Scientist: The surface this binder covers is a set of strands, a short helix and a glycine-rich loop on a cupin domain-containing protein from Pseudomonadaceae. The binder is an antibody Fv.

The target is: MITYSSANKDDELVYIGSPESLGATTLSETEIKLYARLDLGGGEAPLTTGLFEVTKGRFRFTYPFSELATLIEGEIEITDESGNSVTYEGGDGRSWFIRKGATVIWDVKSEKARKSFFSATTDI

The starting design is: VH: QVQLQESGPGLVKPSETLSLTCTVSGGSIKGEIWSWIRQPPGKGLEWIGYILDDEPIGYNPSLKSRVTISVDTAKNQFSLNLNSVTAADTAVYYCARANKEFRPNVLFLYGLAVWGQGTPVTVSS VL: DIVMTQSPLSLPVTPGEPASMSCRSSQSLEDSSGSNYLDWYLQKPGQSPQLLIYLASKRASGVSDRFSGSGSGTNFTLKISRVEAEDVGVYYCMQNRRRSVTFGPGTKVDIK

The two are predicted to dock like this:
């Protein structure tokens, strides 16, 4: 059993680049850095779980996978293609689901934000 | 198509710094994983390091104390500096791009798919 | 840290016949998902290396189906189903486990 909570806010993560390294587009002037750790999956596995961290800034991303995620630390706003926005704060118990193919804008309000995630590259 | 071209001096004196540049054309340097590899005359391939954006993500432990890899986004170039060279650093130097794929929240790195033509460097007095 | 060895170091071949070579690593190249971080490269005389196989068994774009890779963990094989004159060169295996890279010493393939 793997548990994700505020206790994971300082776990070591690996640098994975900038939004451009993911095929996303940085929209703010600040440099955005991304970090992650996989706990299950990897390589060509269709299902994965782990931690992801992003620094302050705004970027647009079209998801090449579907994802259920929960914010552990920080404050972010996610805006969908219809212009609907939701603000999440670490520890508020809220999760989001974004379907493969969806385009969103991430706006990281805090100096950094960290999520736990479960992601699938297969269609659902 | 992305193309890579190494450039720099072909002759470097012992104890000096070897400086090479890889010019990237047909694609953007940001968001990709770049590498330097060398091959001494008549010998096998030796990896030098990886860089992603402006952050090195690995160096060969045997070279780590002497090597710096950096990126110049404005010029669409990345560079190699190797300090305190000796005759053992005589080699053909290649730049390369790694294949990458964004898997859920991780960059999956597989294979050096695009290579420059190589530039020979001799370390001699 | 991970030592790569290749066998044989020299492989004389006859055009039209199959060829096989092996690569071993001092530590497992397999991650928890079962992916094996092992590449094969061909360096033809006077040329830059070219990627043939990645993840132990996947052919790179444009590579002939005469080439196949197999193996897992610490033991890997590259096969050429039918050798052609253009296959001459040095074949290197390469591990890329945990963003640390080591090449094998190479297998030199020449026509008999």
């Amino acid at each position: 059993m793997i548990t994700y909570s505020s206790a994971n806010k300082d776990d070591e993560l690996v640098y994975i680049g900038s939004p451009e390294s993911l095929g996303a587009t940085t929209l703010s002037e600040t440099e955005i850095k991304l970090y992650a750790r996989l706990d299950l999956g990897g390589g060509e596995a269709p299902l994965t779980t782990g931690l992801f961290e992003v620094t302050k800034g705004r970027f647009r991303f079209t998801y090449p996978f579907s994802e259920l995620a929960t914010l552990i630390e920080g404050e972010i706003e996610i805006t969908d293609e219809s212009g609907n926005s939701v603000t999440y704060e670490g520890g508020d118990g809220r999760s989001w689901f974004i379907r493969k193919g969806a385009t969103v804008i991430w706006d990281v309000k805090s100096e950094k934000a960290r999520k736990s995630f479960f992601s699938a590259t297969t269609d659902i | 198509q992305v193309q890579l071209q190494e450039s720099g001096p072909g002759l470097v004196k012992p104890s000096e710094t070897l400086s090479l540049t890889c010019t990237v054309s047909g694609g953007s340097i940001k968001g990709e994983i770049w590498s330097w590899i060398r091959q001494p005359p008549g010998k096998g391939l030796e990896w030098i390091g990886y860089i992603l954006d402006d952050e090195p993500i690995g160096y060969n432990p045997s070279l780590k104390s002497r090597v710096t890899i950096s990126v110049d986004t404005a010029k669409n170039q990345f560079s190699l500096n190797l300090n305190s060279v000796t005759a053992a650093d005589t080699a053909v130097y290649y730049c390369a791009r790694a294949n990458k794929e964004f898997r859920p929240n991780v960059l999956f790195l597989y294979g050096l798919a695009v290579w420059g033509q190589g530039t020979p460097v001799t370390v001699s007095s | 840290d991970i030592v790569m060895t290749q066998s044989p170091l020299s492989l004389p071949v006859t055009p039209g016949e199959p060829a096989s070579m092996s690569c071993r690593s001092s530590q497992s190249l397999e991650d928890s998902s079962g992916s094996n971080y092992l590449d094969w490269y061909l360096q033809k005389p006077g040329q830059s290396p070219q990627l043939l196989i990645y993840l132990a068994s996947k052919r790179a774009s444009g590579v002939s189906d005469r080439f196949s890779g197999s193996g897992s963990g610490t033991n890997f094989t590259l096969k050429i189903s039918r050798v052609e004159a253009e296959d001459v060169g040095v074949y290197y295996c390469m591990q890329n486990r945990r963003r640390s890279v080591t090449f094998g010493p190479g297998t030199k393939v020449d026509i008999k």

Colleague: The structures and binding effects are all computed, not measured, so they may be mistaken. Binder residues carry HC or LC for the heavy or light chain, and residues without a prefix belong to the target. Numbering runs sequentially along each chain and follows no antibody scheme.

Scientist: The first round is HC D54N, in CDR-H2. What does it do?

Colleague: HC Asp54 sits close to the target's Glu31, another negative charge. With the swap, the design ranks about the same. Neutral HC Asn54 has no steady contact, and a salt bridge from HC Glu55 and a hydrogen bond from LC Ser32 disappear. Those losses may offset any relief from repulsion. The starting design stays.

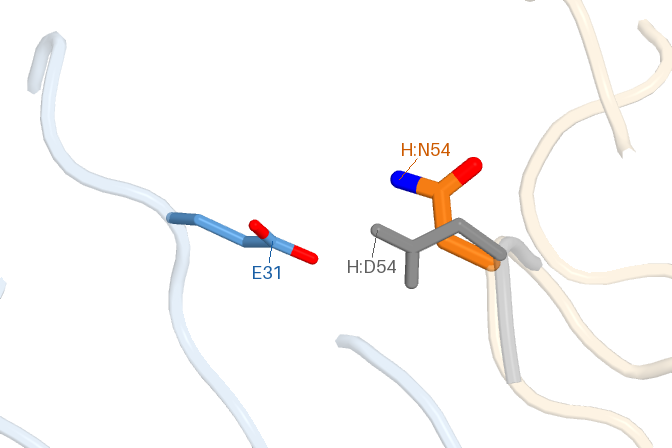
HC D54N is shown near Glu31, with the old side chain gray, the new one orange and the target's residues blue. Here and below, any dashes link polar atoms that lie close in one sampled model; the discussion ignores those that don't recur across predictions.

Scientist: What about LC D31H, in CDR-L1?

Colleague: LC Asp31 only grazes Gly42 and Gly43 in the target's loop. The swap is computed to be neutral and is not kept. LC His31 rests against Leu38 and Gly41 and hydrogen-bonds to the Gly41 backbone, so added contacts alone do not guarantee a gain.

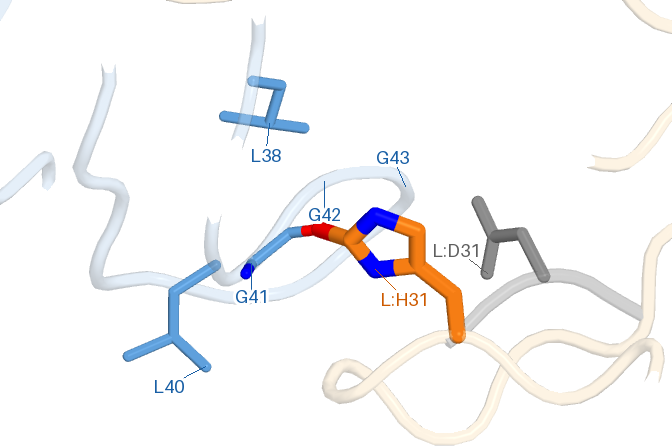
LC D31H is shown with target Leu38, Leu40, Gly41, Gly42 and Gly43.

Scientist: How do HC R103H and HC N105Q fare together in CDR-H3?

Colleague: HC Arg103 brushes Gly43 and Glu44, while HC Asn105 lies against Phe52 and Phe117 and hydrogen-bonds to Glu67 and Lys115. The pair ranks better and becomes the best design so far.

HC His103 settles along Gly43, Glu44 and Ala45, hydrogen-bonding to the backbones of Gly43 and Ala45. HC Gln105 keeps the old partners, adds contact with Leu22 and Phe65, and bonds to Ser119. The compact ring probably suits the loop's exposed backbone, and the longer amide may reach further, but this round cannot divide the credit.

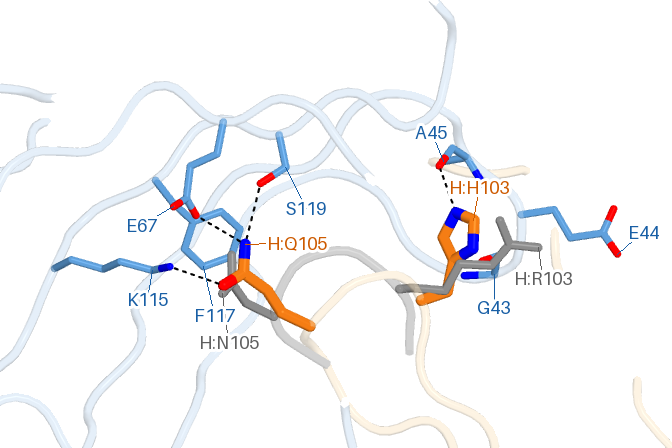
HC R103H and HC N105Q are shown with target Gly43, Glu44, Ala45, Glu67, Lys115, Phe117 and Ser119.

Scientist: And HC L52K, in CDR-H2?

Colleague: HC Leu52 lies against Tyr15 and Ile16 on a target strand. The lysine version is expected to be a weaker binder, so leucine stays. HC Lys52 touches the same two residues, which suggests that the cost comes from placing a charge on a largely nonpolar patch.

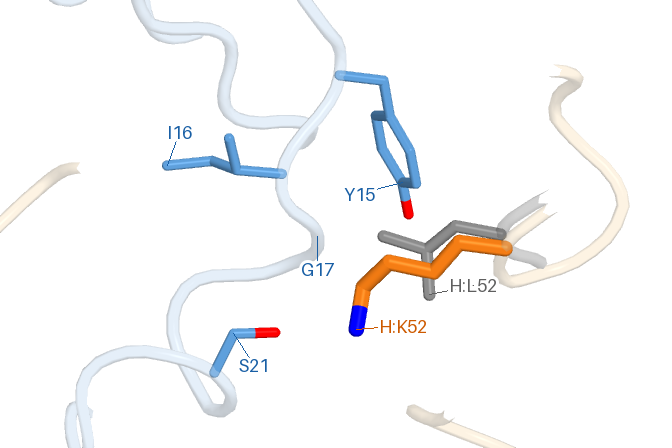
HC L52K is shown beside target Tyr15, Ile16, Gly17 and Ser21.

Scientist: What happens with HC N99D plus HC V106S?

Colleague: Both are in CDR-H3, where HC Asn99 has no steady target contact and HC Val106 touches Leu38. The ranking is essentially unchanged, and neither swap is carried forward. HC Asp99 finds no partner either, and HC Ser106 still meets Leu38. That contact seems to tolerate a small polar side chain, at least in this pairing.

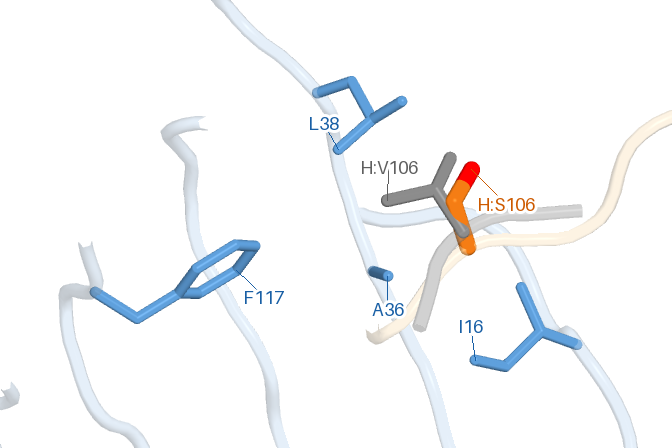
HC V106S is shown among target Ile16, Ala36, Leu38 and Phe117.

Scientist: What does HC H103R do?

Colleague: It restores arginine in place of the histidine that hugs the loop and bonds to the Gly43 and Ala45 backbones. This is computed to be unfavorable, so histidine stays. HC Arg103 contacts only Glu44, and both hydrogen bonds go. Since HC Gln105 is present in both designs, this isolates a benefit from HC His103, probably through its fit to the backbone.

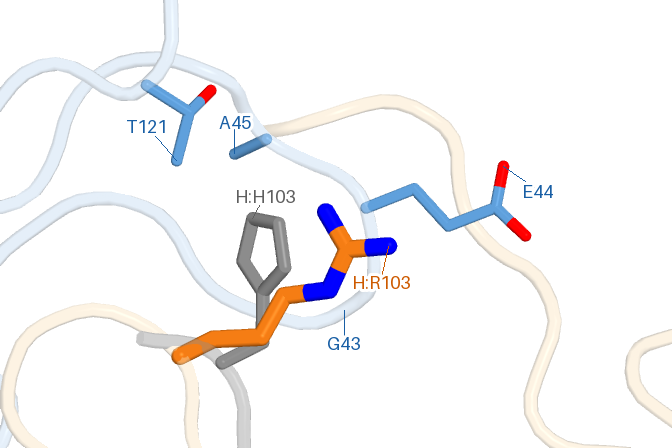
HC H103R is shown with target Gly43, Glu44, Ala45 and Thr121.

Scientist: How about HC I57N with HC F108I?

Colleague: HC Ile57, in CDR-H2, rests on Val14 and Tyr15, and HC Phe108, in CDR-H3, on Leu38 and Gly42. The pair ranks level with the best design so far and is set aside. HC Asn57 hydrogen-bonds to the Tyr15 backbone, while HC Ile108 has no lasting contact. A gain could be cancelling a loss, or both swaps could matter little.

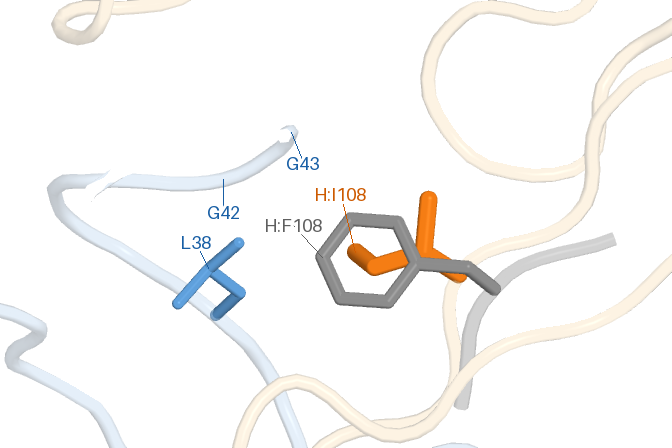
HC F108I is shown near target Leu38, Gly42 and Gly43.

Scientist: What comes of HC F102Y, in CDR-H3?

Colleague: HC Phe102 nestles against Ile16 and the helix residues Ser21 and Leu22. With tyrosine, the design is expected to be a stronger binder, and the swap is kept. HC Tyr102 retains all three contacts and adds a hydrogen bond to the Ile16 backbone. The likely advantage is that the hydroxyl finds a partner while the ring keeps its place.

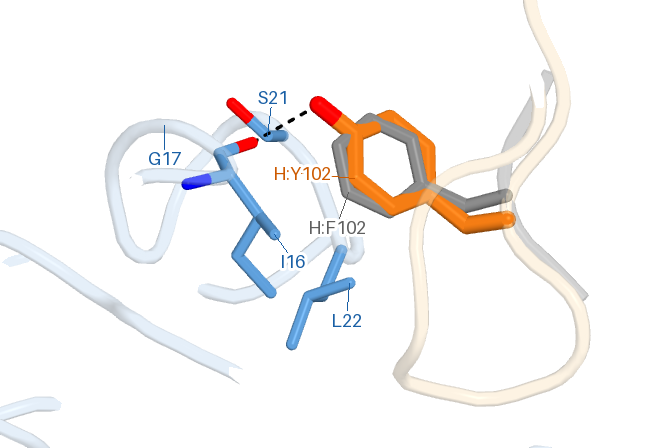
HC F102Y is shown with target Ile16, Gly17, Ser21 and Leu22.

Scientist: And HC Y102H at the same position?

Colleague: HC Tyr102 has that backbone bond and its contacts with Ile16, Ser21 and Leu22. Histidine ranks worse, so tyrosine remains. HC His102 touches only Leu22, and its smaller, more polar ring apparently cannot bridge the strand and the helix.

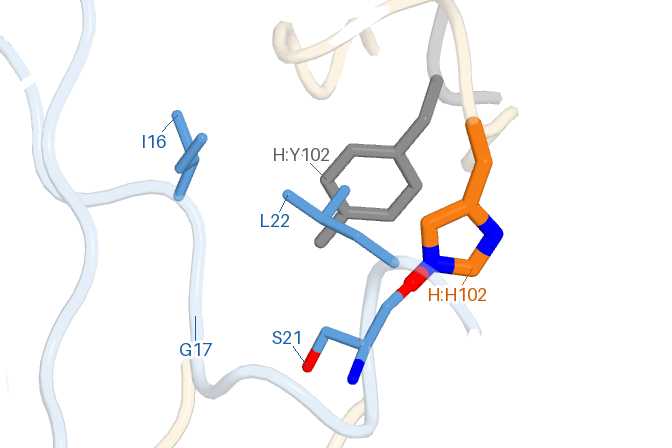
HC Y102H is shown with target Ile16, Gly17, Ser21 and Leu22.

Scientist: Back in CDR-H2, what about HC E55Y?

Colleague: HC Glu55 lies against Tyr15 and Lys33, forming a salt bridge with Lys33 and a hydrogen bond to Tyr35. The swap is computed to be unfavorable and is dropped. HC Tyr55 still touches Tyr15 and Lys33 and hydrogen-bonds to the lysine, but the charge pairing and the Tyr35 bond are gone. A neutral hydroxyl seems a poor substitute for the carboxylate here.

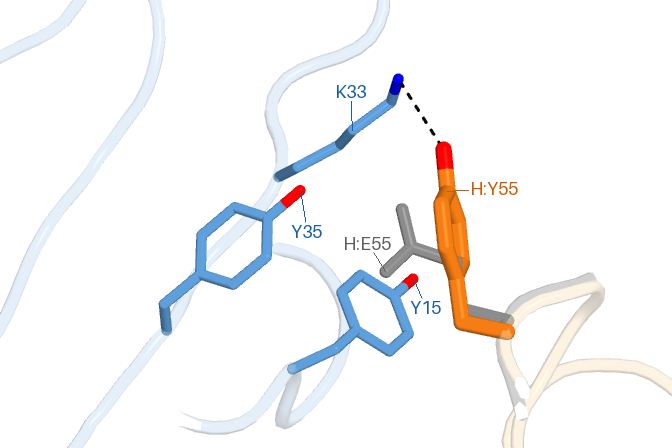
HC E55Y is shown beside target Tyr15, Lys33 and Tyr35.

Scientist: How does HC F108W do?

Colleague: In the best design so far, HC Phe108 leans on Gly43. Predicted binding is about the same with tryptophan, so phenylalanine stays. HC Trp108 merely skims Gly43, and the larger ring appears to find nothing more to hold.

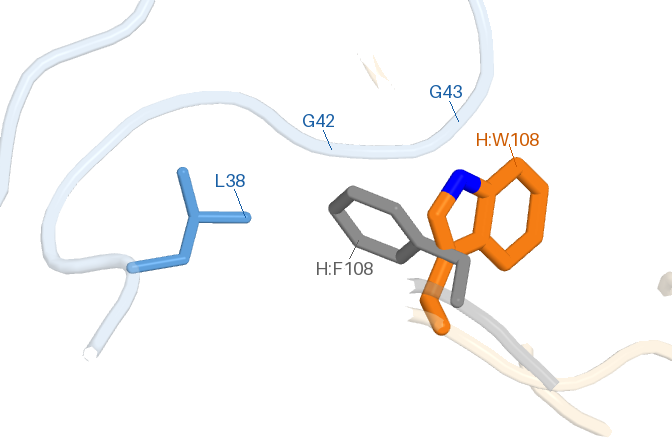
HC F108W is shown near target Leu38, Gly42 and Gly43.

Scientist: HC E101K reverses a charge in CDR-H3. What follows?

Colleague: HC Glu101 has no steady contact with the target. The lysine version ranks better and is carried forward. HC Lys101 hydrogen-bonds to the Gly43 backbone. Replacing a negative charge with a positive one near Glu44 may help too, although no salt bridge forms between them in this model.

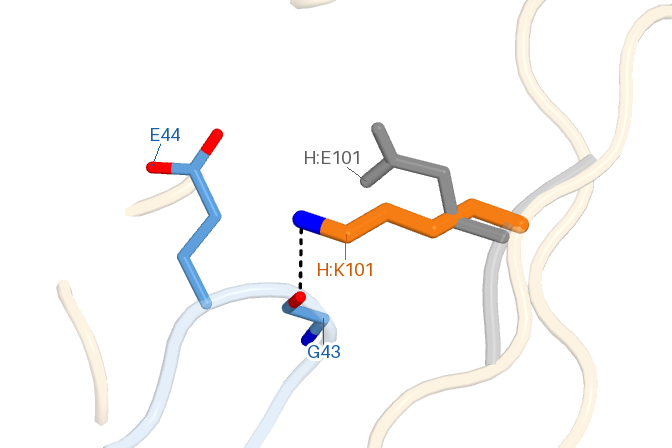
HC E101K is shown with target Gly43 and Glu44.

Scientist: What about HC Y102R together with HC Y110R, also in CDR-H3?

Colleague: HC Tyr102 spans Ile16, Ser21 and Leu22 and makes its backbone bond, whereas HC Tyr110 hardly reaches Gly43. This design ranks far worse, and neither swap is kept. HC Arg110 gains a salt bridge with Glu44, but HC Arg102 only grazes the stretch from Glu20 to Gly23. HC Lys101 and HC His103 also lose contacts with the loop. Losing the HC Tyr102 ring is a plausible cause, though the two swaps are not separated.

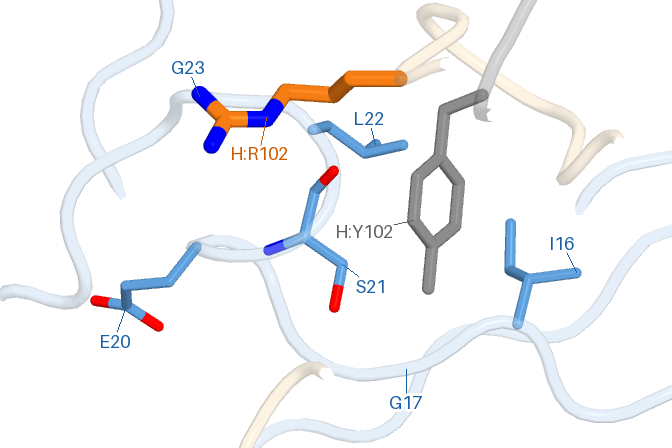
HC Y102R is shown with target Ile16, Gly17 and Glu20 through Gly23.

Scientist: What is the effect of HC F108Y?

Colleague: HC Phe108 now contacts Leu38, Gly42 and Gly43. A weaker binder is expected with tyrosine, so the swap is left out. HC Tyr108 just brushes Gly43, and HC Lys101 trades its backbone bond for a salt bridge with Glu44. Isoleucine and tryptophan also lose contact here without an evident penalty, so lost packing alone does not explain this. The disturbance of HC Lys101, which those designs lack, may be the difference.

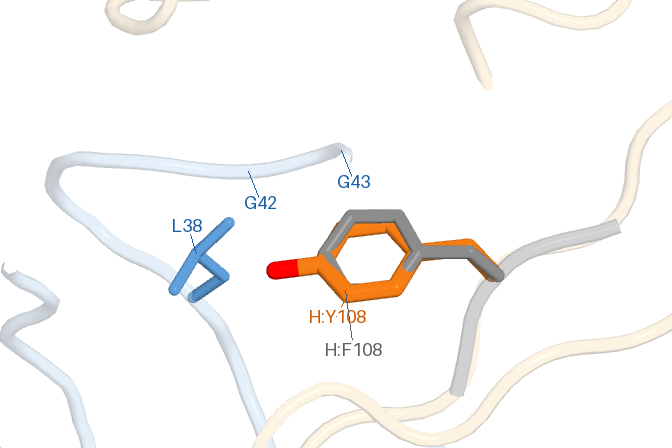
HC F108Y is shown near target Leu38, Gly42 and Gly43.

Scientist: And HC Y102T?

Colleague: HC Tyr102 still bonds to the Ile16 backbone and sits against Ile16, Ser21 and Leu22. Threonine is computed to be highly unfavorable, so tyrosine stays. HC Thr102 bonds to the Ser21 backbone and touches Leu22, but loses Ile16 entirely. It seems that a hydroxyl needs the ring's reach and bulk to be useful here.

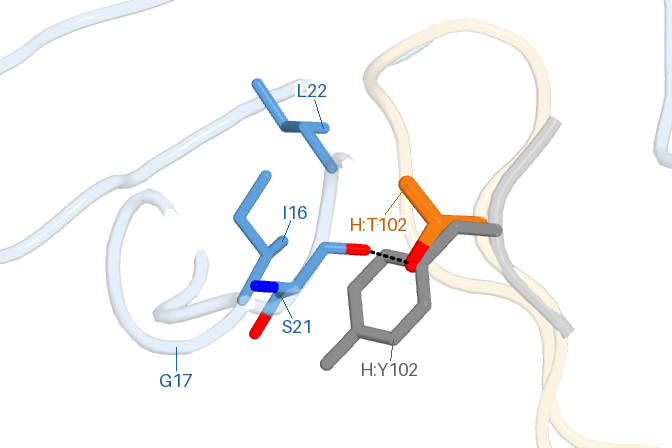
HC Y102T is shown with target Ile16, Gly17, Ser21 and Leu22.

Scientist: Which design comes out best overall?

Colleague: The one carrying HC E101K, HC F102Y, HC R103H and HC N105Q, all in CDR-H3. It ranks far better than the start, and its interface is predicted with confidence.

Its sequence is: VH: QVQLQESGPGLVKPSETLSLTCTVSGGSIKGEIWSWIRQPPGKGLEWIGYILDDEPIGYNPSLKSRVTISVDTAKNQFSLNLNSVTAADTAVYYCARANKKYHPQVLFLYGLAVWGQGTPVTVSS VL: DIVMTQSPLSLPVTPGEPASMSCRSSQSLEDSSGSNYLDWYLQKPGQSPQLLIYLASKRASGVSDRFSGSGSGTNFTLKISRVEAEDVGVYYCMQNRRRSVTFGPGTKVDIK

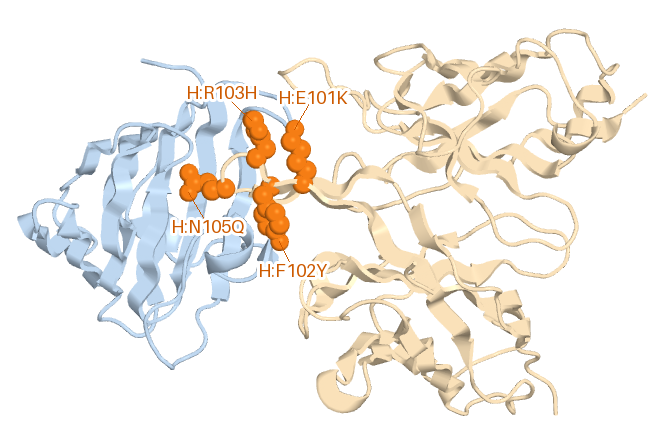
The whole final complex is shown with the target pale blue, the binder pale orange and the side chains that differ from the start as orange spheres.

Scientist: So what does this target want from a binder?

Colleague: The predictions favor a CDR-H3 that combines close packing with hydrogen bonds to the target's backbone. HC Tyr102 is the clearest case, with its ring against the helix and a bond to Ile16. Along the glycine-rich loop, they favor compact HC His103 and positively charged HC Lys101. HC Gln105 offers an amide to Glu67, Lys115 and Ser119, though its own benefit is not isolated. In CDR-H2, they favor nonpolar HC Leu52 against Tyr15 and Ile16, and acidic HC Glu55 opposite Lys33. The unchanged light chain adds contacts to the loop, including a salt bridge from LC Lys58 to Glu44.

The swaps to avoid, as modelled, are those that shrink HC Tyr102, put lysine in place of HC Leu52, replace HC Glu55 with a neutral ring or return HC His103 to arginine. None of the replacements tried for HC Phe108 brings a gain, and tyrosine there is predicted to weaken binding.